The target was the phosphagen kinase C-terminal domain of protein-arginine kinase from Exiguobacterium sp.

Target sequence: LVVSTRIRLARNVKDTVFSPVLSKEGERQLCDRLEGRLRGLKGFEYLHMRDYDEVTRQALMEKHLISPAVAANEESAVFLSEDETISVLINEEDHLRIQTLLPGYQVKEAFELANQVDALCAESLSYAFDEQLGYLTTCPSNIGTGLRASVMLHLPGLTLTGRISPILRELRKLGYTIRGRYGEGSDAAGRLFQLSNQRTLGSHESQLLADFMEVTEQVIQAERHA

Starting minibinder: SEIERLEAEQYAALYDIKAKVKEFDDAIAENERKGNKKEAEKLKREKRKETDKFIKRMKELDQEIAEAELEAEQ

All structures and outcomes here were predicted; none was measured.

## Mutant 1: V21Y/L70Q

With V21Y/L70Q present, the binder's hold was predicted to loosen. Binder Val21, in helix 1, had grazed target Asp130 and Leu133, while Leu70, in helix 2, had rested on target Lys173. The mutant could not be placed reliably, leaving the cause unclear. The starting design remained the incumbent.

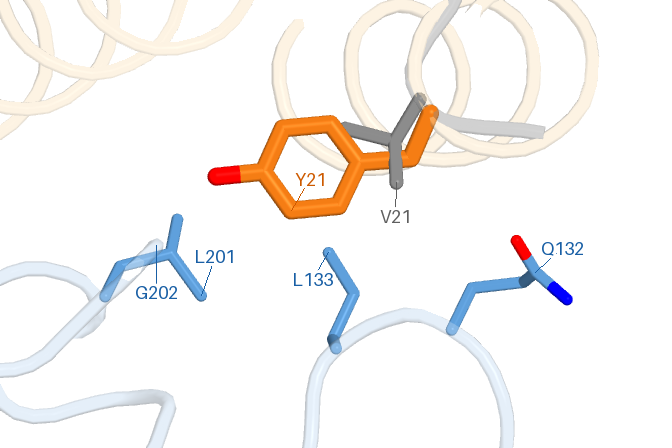
V21Y near target Gln132, Leu133 and Leu201, with the old binder overlaid on the new pose (old side chain gray, new orange, target residues blue). Here and below, any dashes link polar atoms that lie close in one sampled model; some don't hold up in repeat predictions, and the text doesn't count them.

## Mutant 2: I17W/K18I

The computed verdict on I17W/K18I was an equivalent binder. The larger Trp17 kept target Leu133 and added Asp130 and Leu136, while Ile18 met target Phe18 as lysine had. Losses elsewhere, including binder Lys47's salt bridge to target Asp130, may have offset the gains. Neither substitution was kept.

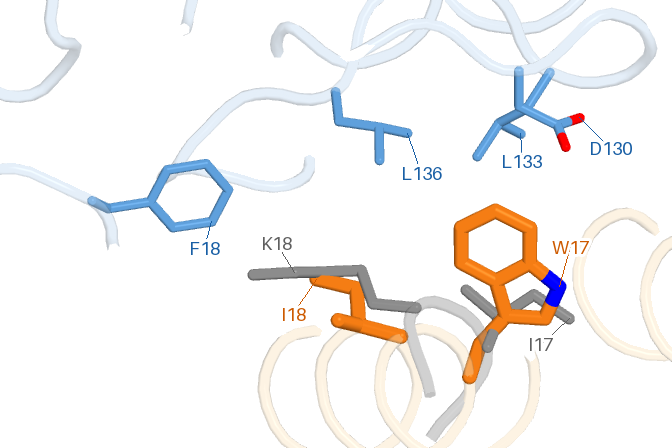
I17W/K18I with target Phe18, Asp130, Leu133 and Leu136.

## Mutant 3: L14V/R48S

L14V/R48S was predicted to outperform the incumbent, and replaced it. In helix 1, Val14 retained target Pro140 and Ile143 and added Phe18; in helix 2, Ser48 gave up arginine's hydrogen bond to target Gln132. Binder Tyr11 and Tyr15 also gained contacts, suggesting a better seating of helix 1, though neither substitution could be credited alone.

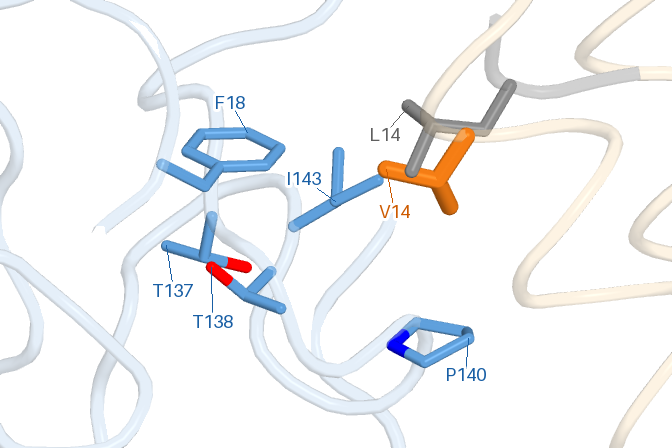
L14V with target Phe18, Pro140 and Ile143.

## Mutant 4: V14W

With V14W, the modelled hold tightened greatly. Trp14 kept valine's partners, reached target Leu136 and hydrogen-bonded to the backbone of target Thr137. Binder Tyr15 gained a backbone bond to target Thr138. The indole probably suited this loop by combining a broad nonpolar face with a hydrogen-bond donor. This mutant became the incumbent.

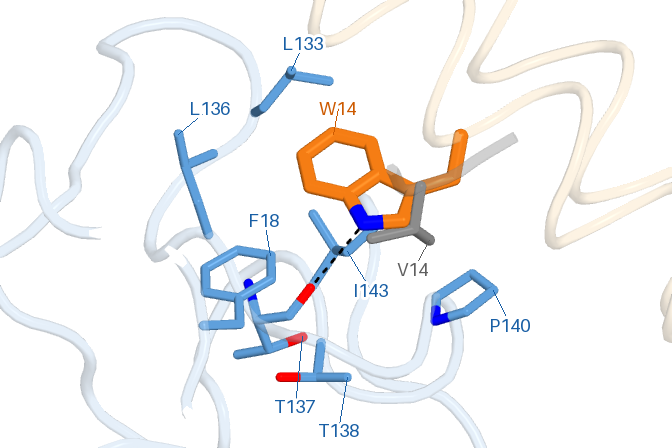
V14W with target Phe18, Leu136, Thr137, Pro140 and Ile143.

## Mutant 5: W14M

For W14M, the predicted verdict was a severely impaired binder. No dependable binding geometry emerged to compare with the old one. Flexible methionine lacks both the ring and the donor that had engaged the target loop, a plausible cause. Trp14 stayed.

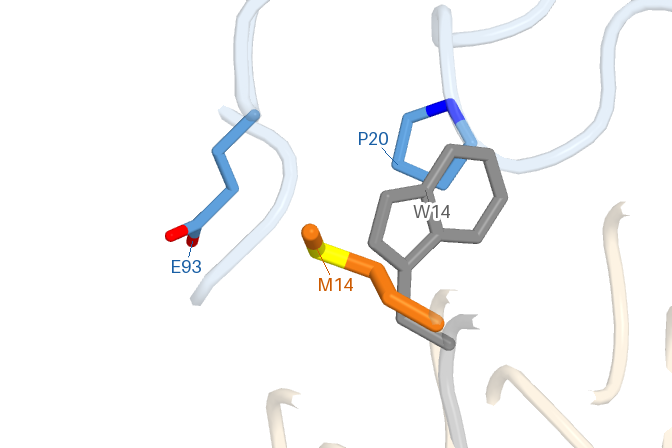
W14M near target Pro20 and Glu93, with the old binder overlaid on the new pose.

## Mutant 6: I55M/E73K

I55M/E73K was predicted to perform on par with the incumbent and was not adopted. In helix 2, Met55 covered target Leu133 and Leu201 just as isoleucine had. Lys73 traded a salt bridge with target Arg172 for a like-charge encounter, suggesting that this bridge contributed little.

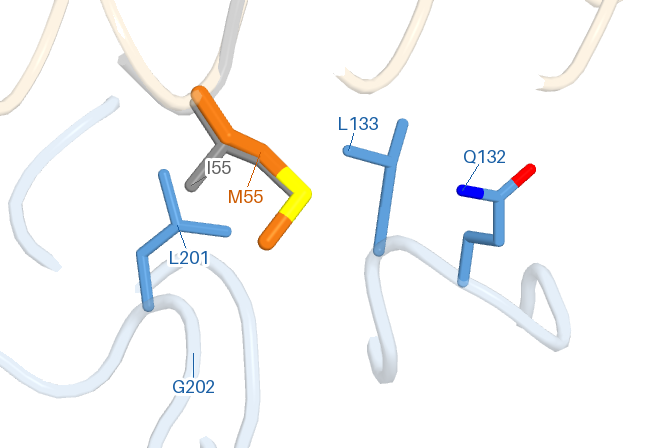
I55M with target Gln132, Leu133 and Leu201.

## Mutant 7: W14L/Y15R

Given W14L/Y15R, the hold was expected to loosen sharply. Of tryptophan's target partners, Leu14 retained only Pro140. Arg15 found no stable partner, whereas tyrosine had engaged target Phe18 and the Thr138 backbone. Removing both rings probably left the loops poorly covered, and the incumbent stood.

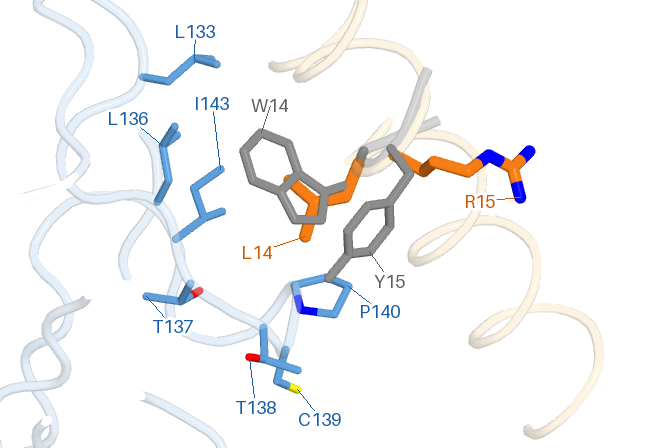
W14L/Y15R with target Leu136, Thr137, Thr138 and Pro140.

## Mutant 8: D52L

D52L was computed to be a much poorer binder and was discarded. Asp52, in helix 2, had hydrogen-bonded to target Gln132, which nonpolar leucine merely brushed. Binder Tyr15 also lost its contacts and Met58 left target Pro140, so the damage may have spread beyond the missing bond.

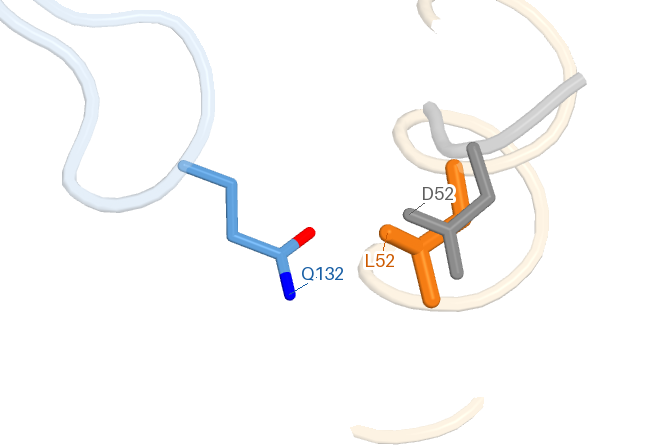
D52L with target Gln132.

## Mutant 9: Y11W/F54W

Y11W/F54W performed worse than the incumbent in the predictions and was dropped. Trp11 added target Thr138 to Cys139 and Pro140; Trp54 added target Ile143 and Leu201 to Leu133. However, binder Tyr15 and Lys18 both left target Phe18, suggesting that the extra bulk disturbed neighbouring packing.

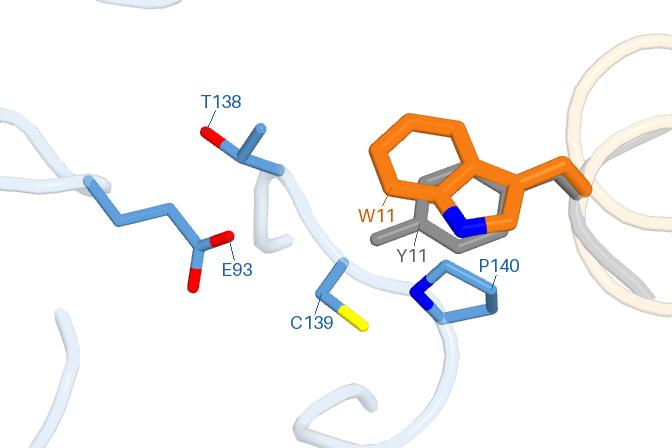
Y11W with target Glu93, Thr138, Cys139 and Pro140.

## Mutant 10: W14L

With W14L alone, the predicted hold weakened greatly. Leucine still lay against target Pro140 and Ile143 but lost Phe18, Leu136 and the Thr137 backbone bond. Binder Tyr15 disengaged too, implying that tryptophan had helped seat its neighbour. The incumbent was retained.

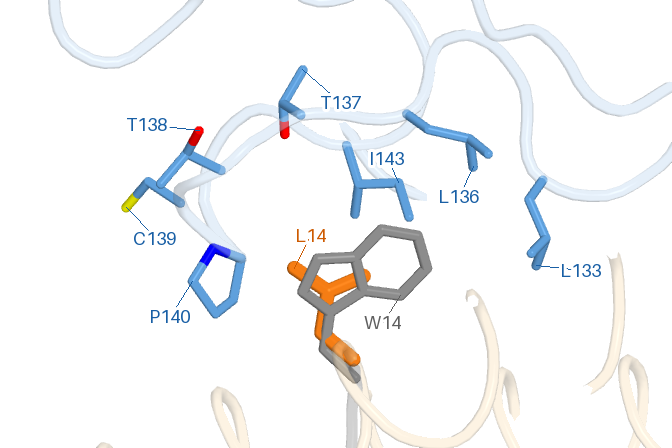
W14L with target Leu136, Thr137, Pro140 and Ile143.

## Mutant 11: K18V/I65Q

The computed verdict on K18V/I65Q was a heavily impaired binder. Short Val18 lost lysine's contact with target Phe18, and Gln65, in helix 2, lost a marginal one with target Arg199. Binder Ile55 and Met58 also shed nonpolar contacts. Either substitution could have been responsible, and both were dropped.

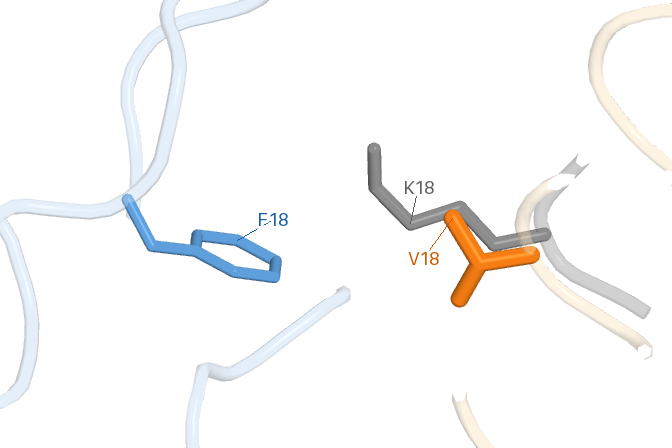
Binder K18V with target Phe18.

## Mutant 12: K47N/E73D

K47N/E73D was predicted to match the incumbent, which stayed. Asn47, in helix 2, lost the salt bridge to target Asp130, but binder Asp25 no longer sat near that like charge, possibly compensating. Asp73 preserved the bridge to target Arg172 and added a backbone hydrogen bond with target Arg169.

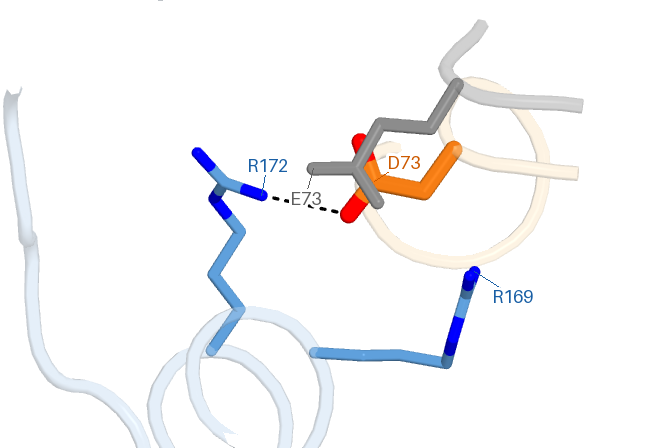
E73D with target Arg169 and Arg172.

## Mutant 13: W14H

With W14H in place, the modelled hold became far weaker. Histidine kept the bond to the target Thr137 backbone and touched Cys139, Pro140 and Ile143, but missed Phe18 and Leu136. The bond was apparently insufficient without a larger nonpolar face. Trp14 stayed.

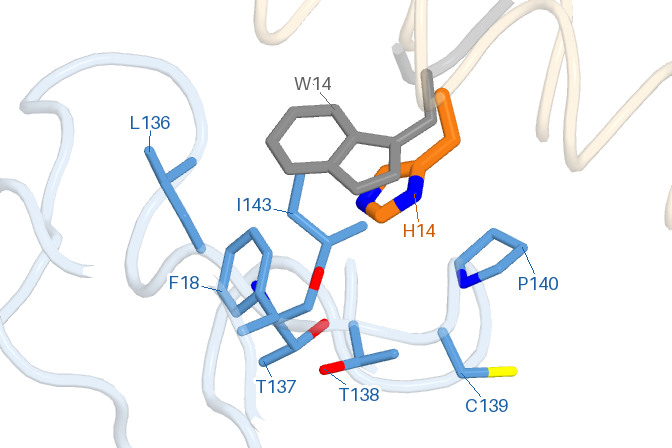
W14H with target Phe18, Leu136, Thr137 and Pro140.

## Mutant 14: W14L/I55K

W14L/I55K was predicted to be a greatly impaired binder and was set aside. Leu14 again reached only target Pro140 and Ile143. Lys55 kept target Leu201 but exchanged Leu133 packing for a bond to the Gln132 backbone. Since W14L alone had caused a large drop, lysine's effect was unresolved.

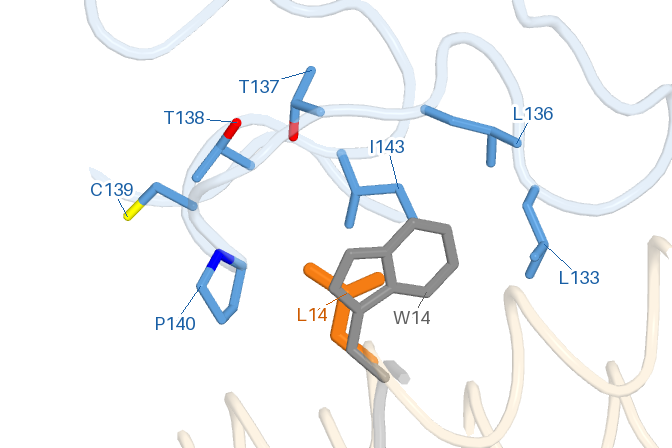
W14L with target Leu133, Leu136, Pro140 and Ile143.

## Mutant 15: W14L/K18Y

W14L/K18Y was predicted to perform slightly better than the incumbent, and succeeded it. Leu14 covered target Pro140 and Ile143. Binder Tyr18, one helical turn away, kept lysine's contact with target Phe18 and added Leu136, Ile143 and the Thr137 backbone bond. Comparison with W14L alone attributed the rescue to K18Y, whose ring and hydroxyl apparently took over tryptophan's role.

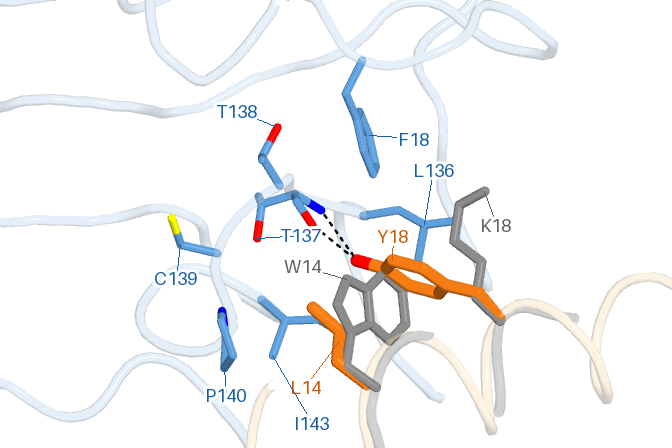
W14L/K18Y with target Phe18, Leu136, Thr137, Pro140 and Ile143.

## Mutant 16: L14F/E69H

With L14F/E69H, the hold was predicted to slacken drastically. Phe14 added target Thr138 and Cys139, but binder Gln10, Tyr11 and Tyr15 each lost packing, perhaps through crowding. His69, in helix 2, lost a faint contact with target Gln198. The effects could not be separated, and neither substitution was kept.

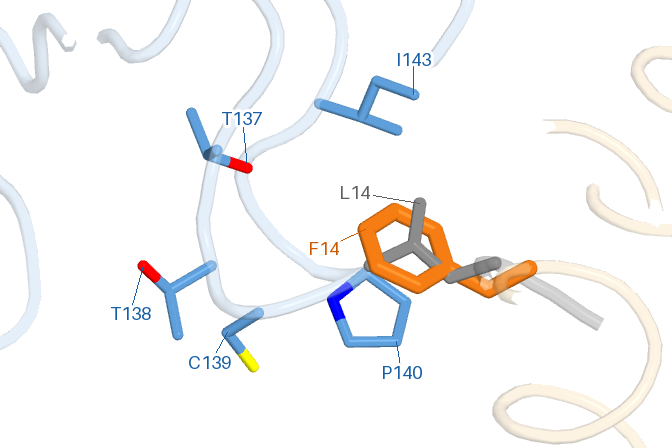
L14F with target Thr138, Cys139, Pro140 and Ile143.

## Overall best

Mutant 15 was the best design, predicted to bind far better than the start. Position 14 had returned to leucine, leaving K18Y/R48S as the net change.

Final sequence: SEIERLEAEQYAALYDIYAKVKEFDDAIAENERKGNKKEAEKLKREKSKETDKFIKRMKELDQEIAEAELEAEQ

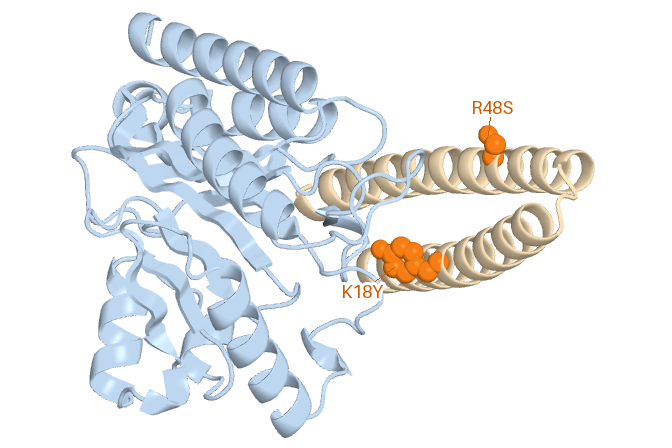
The final complex, with the target pale blue, the binder pale orange and the K18Y/R48S side chains as orange spheres.

## What the predictions favored

The clearest preference was for a large aromatic donor on helix 1 that covered target Phe18 and Leu136 and bonded to the Thr137 backbone. Binder Trp14 supplied it, as did Tyr18 paired with Leu14. Binder Tyr11 and Tyr15 flanked this anchor, while nonpolar Phe54, Ile55 and Met58 covered target Leu133, Pro140, Ile143 and Leu201. Near target Gln132, polar Asp52 was strongly preferred to leucine, whereas the salt bridges of binder Lys47 and Glu73 seemed dispensable.

The predictions disfavored replacing binder Trp14 with leucine, methionine or histidine while position 18 remained lysine. Mutants with extra aromatic bulk also fared worse when binder Tyr15 lost its packing, even as they gained contacts elsewhere.